Researcher: The site on this CpsD/CapB family tyrosine-protein kinase from Fictibacillus has a strand edge, whose backbone offers hydrogen bonds, flanked by helices that mix hydrophobic and polar side chains. How does a binder satisfy both kinds of chemistry?

The target is: MLNKKRKNTVNQKRNLVAFSHPHSVASEQYRTIRTNIHFLTKENRKKVFVVTSPGKGEGKSTTAANLAVSIAQHKEKVLLIDANLRDPSLHVIFKMNNEDGLSTILNGSSPTSKSVQSTEIGRLDVVTSGPLPLSSAELLSSNFLKDFLYSMYDKYDVILVDTPPVLDITDTQLIAEHSDGIILVMRRGVTKKAKVHETQSVLELSKAPILGAVVNR

The starting minibinder, of 92 residues, is: MSLAFIAIMPDGSIAFKISRGAFRVLFDLIVDLIDDSDGDIEEYADEDGKLTREEIEELIENLEELLETSVRSEETKEVVRENIEILREMLE

Structure prediction before any mutation:
Amino acid sequence: MLNKKRKNTVNQKRNLVAFSHPHSVASEQYRTIRTNIHFLTKENRKKVFVVTSPGKGEGKSTTAANLAVSIAQHKEKVLLIDANLRDPSLHVIFKMNNEDGLSTILNGSSPTSKSVQSTEIGRLDVVTSGPLPLSSAELLSSNFLKDFLYSMYDKYDVILVDTPPVLDITDTQLIAEHSDGIILVMRRGVTKKAKVHETQSVLELSKAPILGAVVNR
Amino acid sequence: MSLAFIAIMPDGSIAFKISRGAFRVLFDLIVDLIDDSDGDIEEYADEDGKLTREEIEELIENLEELLETSVRSEETKEVVRENIEILREMLE
């Protein structure tokens, strides 16, 4: 039998608790975070948020997915993008096709219309990662990323971009340049202060501010 | 001034109207609480999933110390004082 701690860190079991257990304590807390994001969108006119973490195992993709569900359940249109091109999870979490997605949008091999997928949760659309590219940094450095986000801007109230851990690869920095700010996900007992400081230093190069922090258990 | 937030899952979240400099200070103190995780914070963890009284008190104490020693801007000091008051209300 798999160790529950190991299964949570290696297999990364995805759970849409905000959808499956809407009355749970965890779901209530995602709704509280949604309220804070609502202030950011309405009071500061911010729309595009990068969701990231210092390292692996902090729960960033699960957090991003559940936040997106909670926002959509509050009658706001949300686009959730899987930009973790080397270790994607949103297609597993939402049980959807990954043959067309962000990588195929950015390399020009698929039209945007094939890659933006509706979910059974009204007002929530997902762009999965697509097939693994040869170089994620080259794709994410392209004008196609800026153009794609710009083309989506007026179609949604909130755009959440799930990105790789900051300290693993430079992809998050490249994406954050086109965002309004960062939601940094951390975990008690996993995330170390030195790694958070290192992450802050790296993100300062992108000029995207940290606008929110989520500390998972 | 901008809005920011900190959420402790599944406990709750606090929204701040805060300058970037003040938020960085607050964020560093929250991270200090988290980094005591070699058993200490888990021993104090509230079984109800909320911030423990001890965690809130420790955060207040660290913010009060920062007001005395590290924060120079009166604008930043006022933001920190407002957030201390929010944390104190959570202890009710």

Modeller: Its first strand pairs with the target's backbone at Leu211, Ala213 and Val215. The following loop meets target Gln29, and its first helix lies against target Lys193, Val196 and Gln200. All structures and outcomes here come from computation, not from experiment. Each variant is compared with the best design so far, the parent.

Researcher: What do L3R, S13E and V79A do? Binder Leu3 rests on target Phe39 and Glu43, Ser13 hydrogen-bonds to target Asn36, and Val79 makes no lasting contact.

Modeller: The ranking is essentially unchanged, so the parent stays. Arg3 keeps only target Phe39, and Glu13 bonds through its backbone to target Gln29. The effects may be small or may cancel.

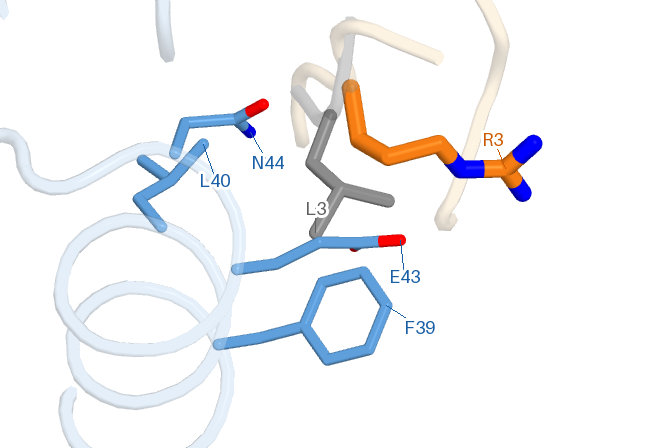
L3R near target Phe39 and Glu43, with the old side chain gray, the new one orange and target residues blue. These views use one predicted model apiece and draw its polar contacts as dashes; the text goes by what most predictions agree on, which may be fewer bonds.

Researcher: And P10S, I34V and S70V? Pro10 bonds through its backbone to target Gln29, Ile34 touches target Arg188 and Val215, and Ser70 has no steady partner.

Modeller: This variant ranks better and becomes the parent. Ser10 and Val34 preserve those contacts, Val70 adds none, and binder Lys17 now reaches target Phe39. No single replacement can take the credit.

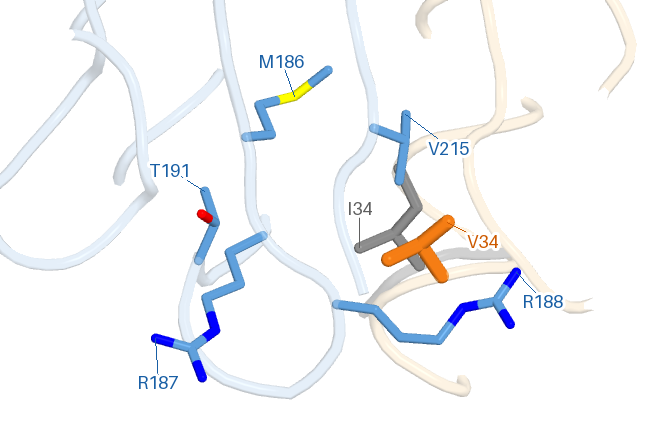
I34V beside target Arg188 and Val215.

Researcher: What about M9W, A15I, F23S and D28Y? Met9 lies among target Gln29, Tyr30, Ile33, Val215 and Asn216. Ala15 grazes target Thr32 and Asn36, Phe23 covers target Ile210, and Asp28 bonds to target Gln200.

Modeller: The modelled interface deteriorates. Trp9 keeps the strand pairing and Tyr28 adds packing against target His197 and Gln200, but Ile15 and Ser23 hold no contact. Uncovering the hydrophobic Ile210 is one plausible cost.

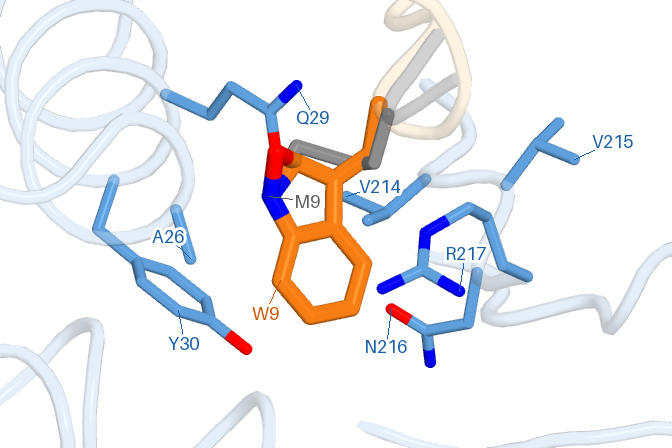
M9W among target Ala26, Gln29, Tyr30 and Val215.

Researcher: Take A7S, S13E and D28N. Ala7, in the paired strand, touches target Ile33, Ser13 now leans on target Gln29, and Asp28 bonds to target Gln200.

Modeller: That ranks lower. Ser7 retains the contacts of alanine and Glu13 bonds to target Ile33 and Asn36, while Asn28 hardly reaches Gln200. A hydroxyl against hydrophobic Ile33 may cost more than the new bonds return.

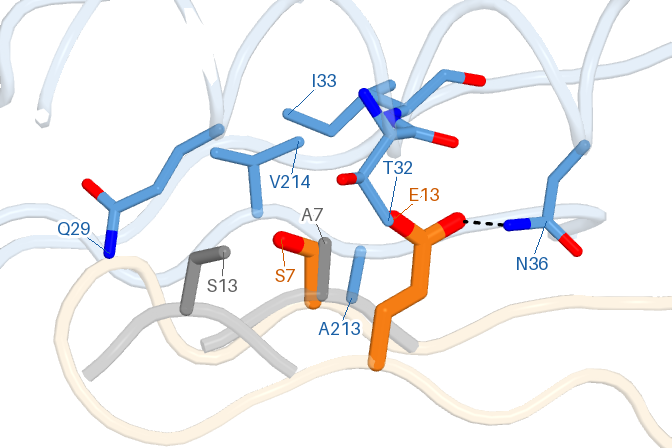
A7S and S13E with target Thr32, Ile33 and Asn36.

Researcher: And just A7S and S13E, from the same contacts with target Ile33 and Gln29?

Modeller: The pair also ranks worse, so the loss does not require D28N. Glu13 now bonds to target Gln29 and Thr32, and Ser7 still faces Ile33. Since S13E appeared earlier in a neutral variant, suspicion falls on burying the serine, though that remains an inference.

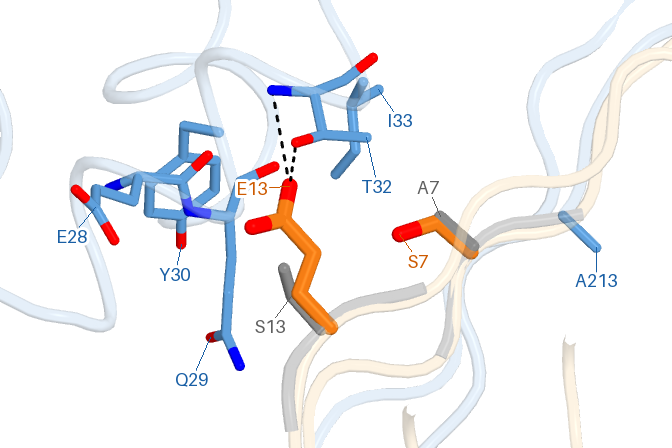
A7S and S13E with target Gln29, Thr32 and Ile33.

Researcher: How about L3R with D48L? In this parent Leu3 contacts target Asn44, including by a backbone hydrogen bond, and Asp48 has no regular contact.

Modeller: It ranks far higher, and both are carried forward. Arg3 lies against target Phe39, Leu48 stays out of contact, and binder Gly12 gains a backbone bond to target Gln29. Arginine can stack well on an aromatic ring, but that contact also appeared in the neutral variant, so the contacts do not explain the size of this gain.

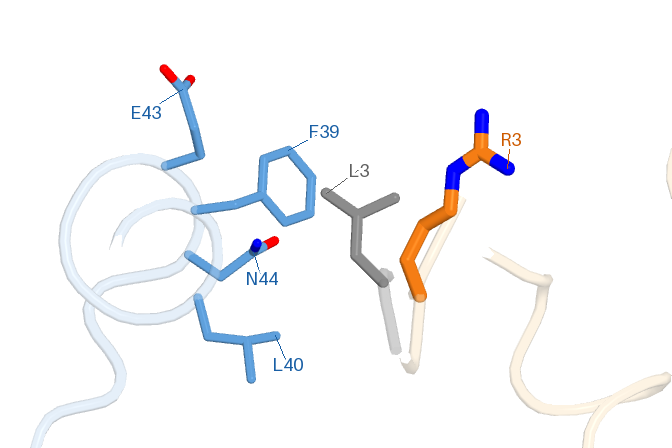
L3R near target Phe39 and Asn44.

Researcher: What does A45P do alone? Ala45, in the binder's second helix, has no steady contact with the target.

Modeller: It is predicted to destabilize the complex greatly. Pro45 makes no contact either. Proline lacks the amide hydrogen that helical bonding needs, so it probably disturbs the binder's own fold.

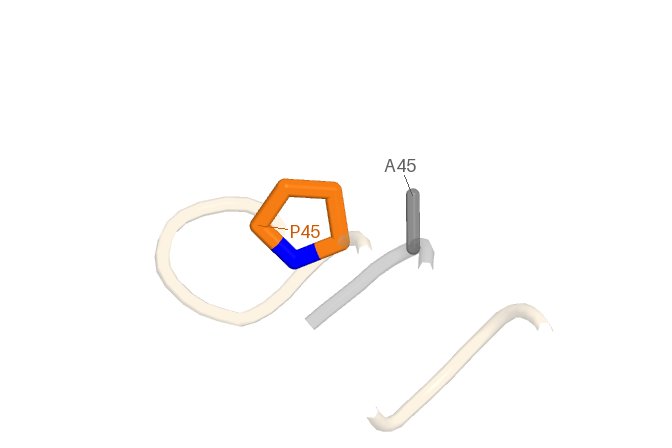
A45P, with no target residue near enough to draw.

Researcher: Consider M9I, R20K and F27M. Met9 touches target Gln29, Tyr30, Val214 and Asn216, Arg20 rests on target Pro209, and Phe27 spans target Met186, Val196, Gln200 and Ala213.

Modeller: The variant ranks far worse. On the target, Ile9 picks up Ile33 but loses Tyr30 and Asn216, Lys20 lets go of Pro209, and Met27 keeps only Met186 and Ala213. Lost packing at any of these positions could be responsible.

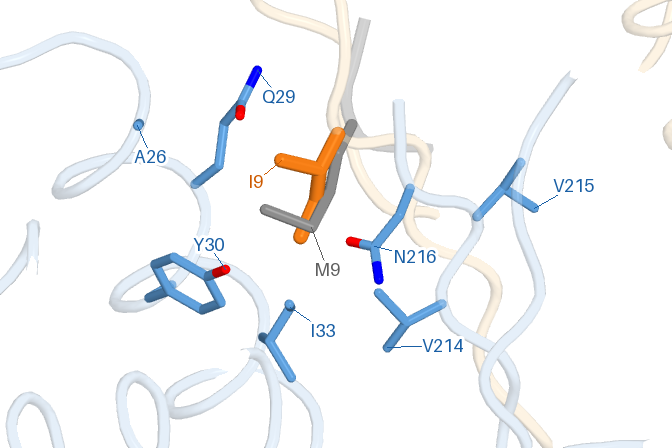
M9I among target Gln29, Tyr30, Ile33 and Val214.

Researcher: Suppose M9I comes with I14Q and R20W. Met9 and Arg20 start as before, and binder Ile14 has no consistent target contact.

Modeller: This too ranks much lower. Trp20 reaches target Pro209 and Ile210, and Gln14 finds no partner. Ile9 again misses target Tyr30 and Asn216, suggesting that a short, branched side chain cannot match the reach of methionine, although the other replacements may contribute.

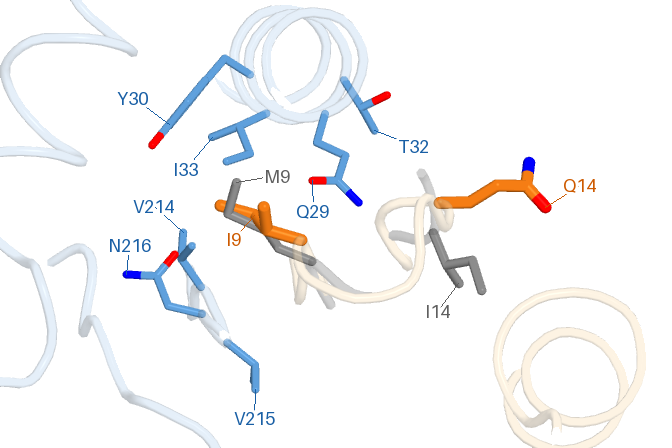
M9I and I14Q with target Gln29, Tyr30 and Ile33.

Researcher: What of G12F and F23I? The Gly12 backbone bonds to target Gln29, and Phe23 lies over target Ile210 and Ala213.

Modeller: They are predicted to weaken binding sharply. The binder cannot be placed reliably, so there are no new contacts to interpret. The loop may need glycine's flexibility, or the hydrophobic patch may need the ring.

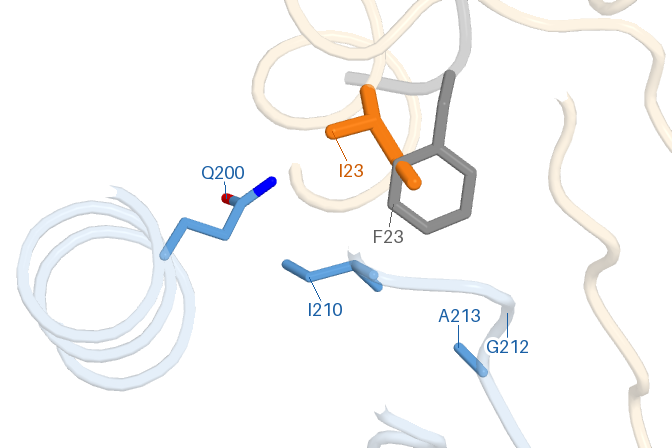
F23I near target Ile210 and Ala213.

Researcher: And K17L? Lys17, on the binder's second strand, only brushes target Asn36.

Modeller: The modelled interface improves, making this the parent. Leu17 settles against target Phe39 and Leu40. Here the replacement is isolated, and the likely reason is that leucine covers a hydrophobic patch without bringing a charge to it.

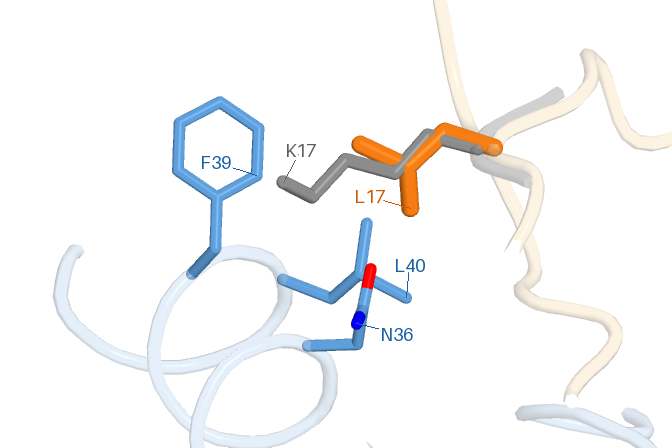
K17L beside target Asn36, Phe39 and Leu40.

Researcher: F27H exchanges one ring for another against target Met186, Val196, Gln200 and Ala213. How does it fare?

Modeller: It ranks far lower, with no dependable bound arrangement. Histidine is smaller and more polar, and this largely hydrophobic pocket probably offers its nitrogens little in return for losing water.

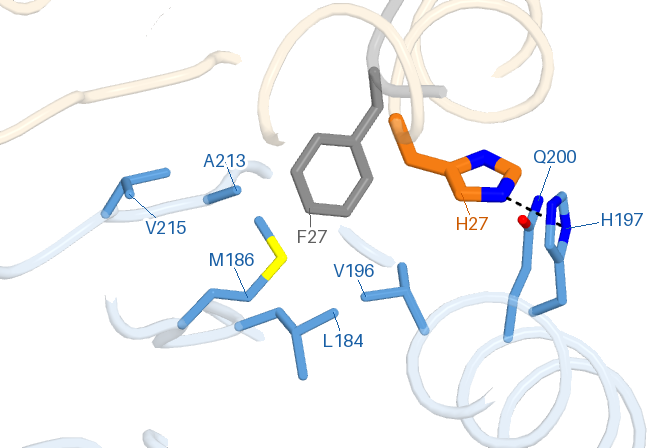
F27H facing target Met186, Val196, Gln200 and Ala213.

Researcher: What about A15S, S37I, Y44D and V79A? Ala15 skims target Thr32 and Asn36, Tyr44 skims target Lys193, and the other two lack steady contacts.

Modeller: Together they are predicted to stabilize the complex, and all are kept. Ser15 remains marginal, Asp44 grazes target His197, and Ile37 and Ala79 stay out of contact. Binder Arg24 now touches target Gln200 and bonds to target Ser201, so the benefit may be indirect, but its source is unresolved.

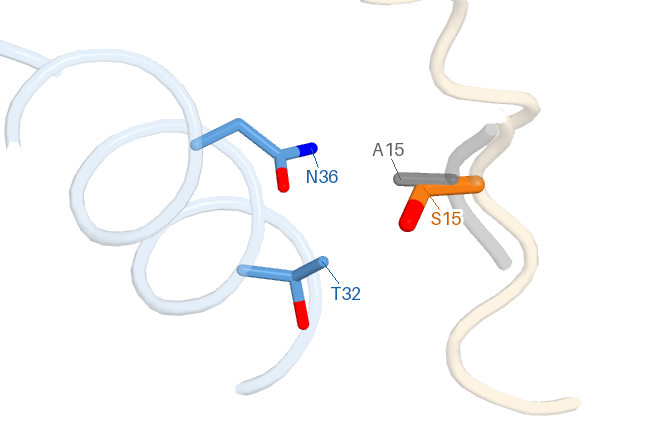
A15S near target Thr32 and Asn36.

Researcher: Now A7S, L17Q and A45P? Ala7 touches target Ile33, Leu17 covers target Phe39 and Leu40, and Ala45 remains off the interface.

Modeller: The modelled interface deteriorates badly. Ser7 adds a bond to target Asn36, Gln17 loses Leu40, and Pro45 has no partner. A45P alone was already very costly, so this says little about the other two.

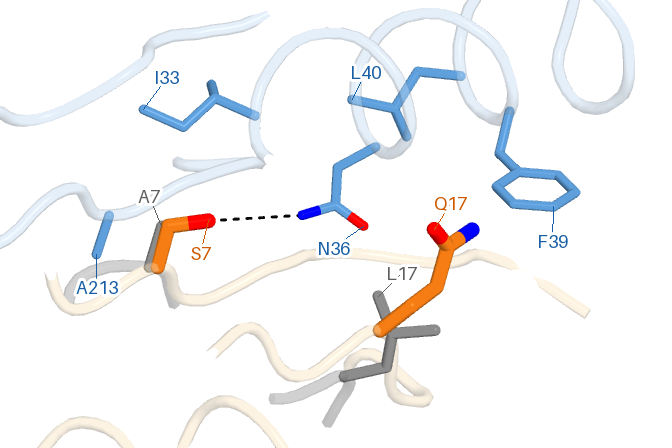
A7S and L17Q with target Ile33, Asn36, Phe39 and Leu40.

Researcher: How do I6K, F27Y and D35N compare? Ile6 just reaches target Ala213, Phe27 sits against target Met186, Val196 and Ala213, and Asp35 bonds to the backbone of target Gly189.

Modeller: They rank much worse, and no trustworthy placement emerges. Tyrosine, like histidine, would bring a polar group into the pocket, but a charge on the pairing strand could also be to blame.

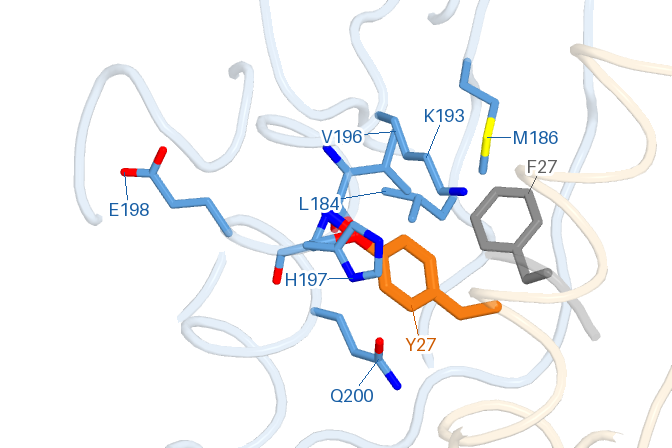
F27Y facing target Met186, Val196 and Gln200.

Researcher: And A4F? Ala4 makes only glancing contact with target Leu40, Ile210, Leu211 and Gly212.

Modeller: It ranks about level with the parent and is not kept. Phe4 lies against target Ile210 and Leu211, but binder Phe5, Leu17 and Arg20 lose target Leu211, Leu40 and Pro209, respectively. The ring seems to trade one set of contacts for another.

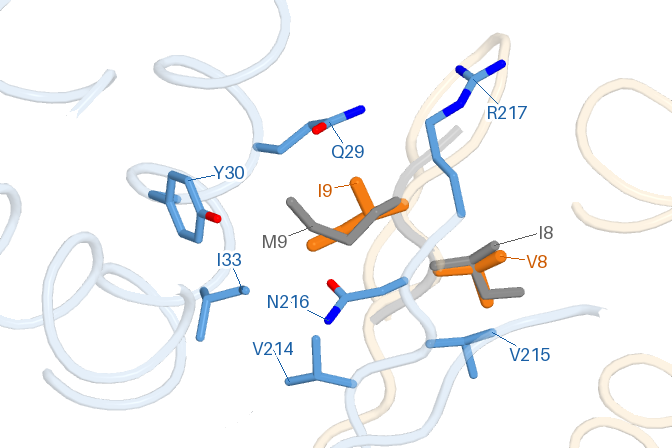
A4F beside target Ile210 and Leu211.

Researcher: What follows from I8V, M9I and E43F? Ile8 touches target Val215, Met9 touches target Gln29, Tyr30 and Val214 through Asn216, and binder Glu43 forms a salt bridge with target Lys193.

Modeller: Binding is predicted to weaken greatly. Val8 keeps its contact, Ile9 stays paired but loses packing against Tyr30 and Val215, and Phe43 gives up the salt bridge for no contact. Either loss could matter.

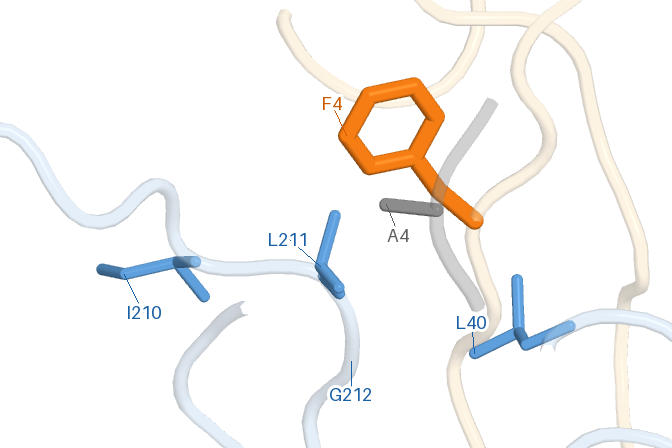
M9I and I8V with target Gln29, Tyr30 and Val215.

Researcher: And F5R, G12A, S13V and R20Q? Phe5 nestles among target Ile33, Asn36, Ile37, Leu40, Ile183, Leu211 and Gly212. Gly12 and Ser13 bond to target Gln29 and Thr32, respectively, and Arg20 contacts target Pro209 and the Ile210 backbone.

Modeller: This ranks far lower, and the binder's position becomes uncertain. Burying arginine's charge in a hydrophobic pocket is the likeliest cause, though it is not isolated.

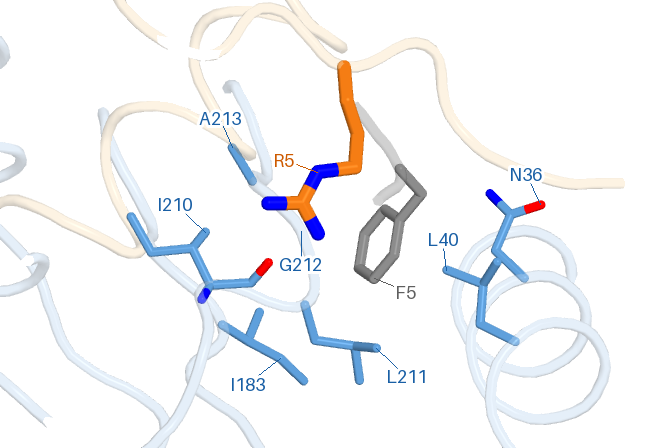
F5R, laid onto the parent's pose, near target Asn36, Leu40 and Ile183.

Researcher: Which design is best overall?

Modeller: The one carrying L3R, P10S, A15S, K17L, I34V, S37I, Y44D, D48L, S70V and V79A. It ranks far better than the start, and its interface is predicted with confidence.

Its sequence is: MSRAFIAIMSDGSISFLISRGAFRVLFDLIVDLVDDIDGDIEEDADELGKLTREEIEELIENLEELLETVVRSEETKEAVRENIEILREMLE

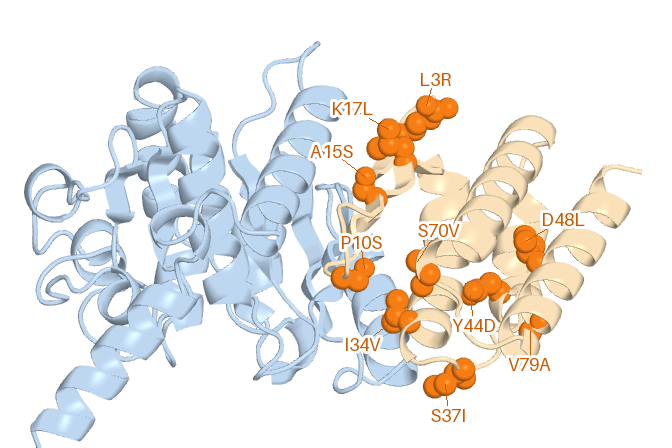
The final complex, with the target pale blue, the binder pale orange and side chains that differ from the start as orange spheres.

Researcher: So what does this target want from a binder?

Modeller: The predictions favor a strand that pairs with target Leu211, Ala213 and Val215 through binder positions 5, 7 and 9. They favor phenylalanine at 5 for the hydrophobic pocket, small nonpolar alanine at 7, and long, flexible methionine at 9, although these were only changed alongside other positions. The clearest side-chain evidence supports leucine at 17, against target Phe39 and Leu40, and phenylalanine at 27, against target Met186, Val196 and Ala213. Binder Phe23, Val31 and Val34 extend that hydrophobic face.

Around it, the favored design keeps polar contacts: its loop bonds to target Gln29 and Thr32, its Arg24 pairs with target Glu204, and its Asp32 and Glu43 pair with target Lys193. Binder Arg3 and Leu48 are favored together, for unclear reasons. The predictions argue against polar groups in the hydrophobic pockets, isoleucine at 9, and proline at 45 in the second helix, even though that position makes no steady contact with the target.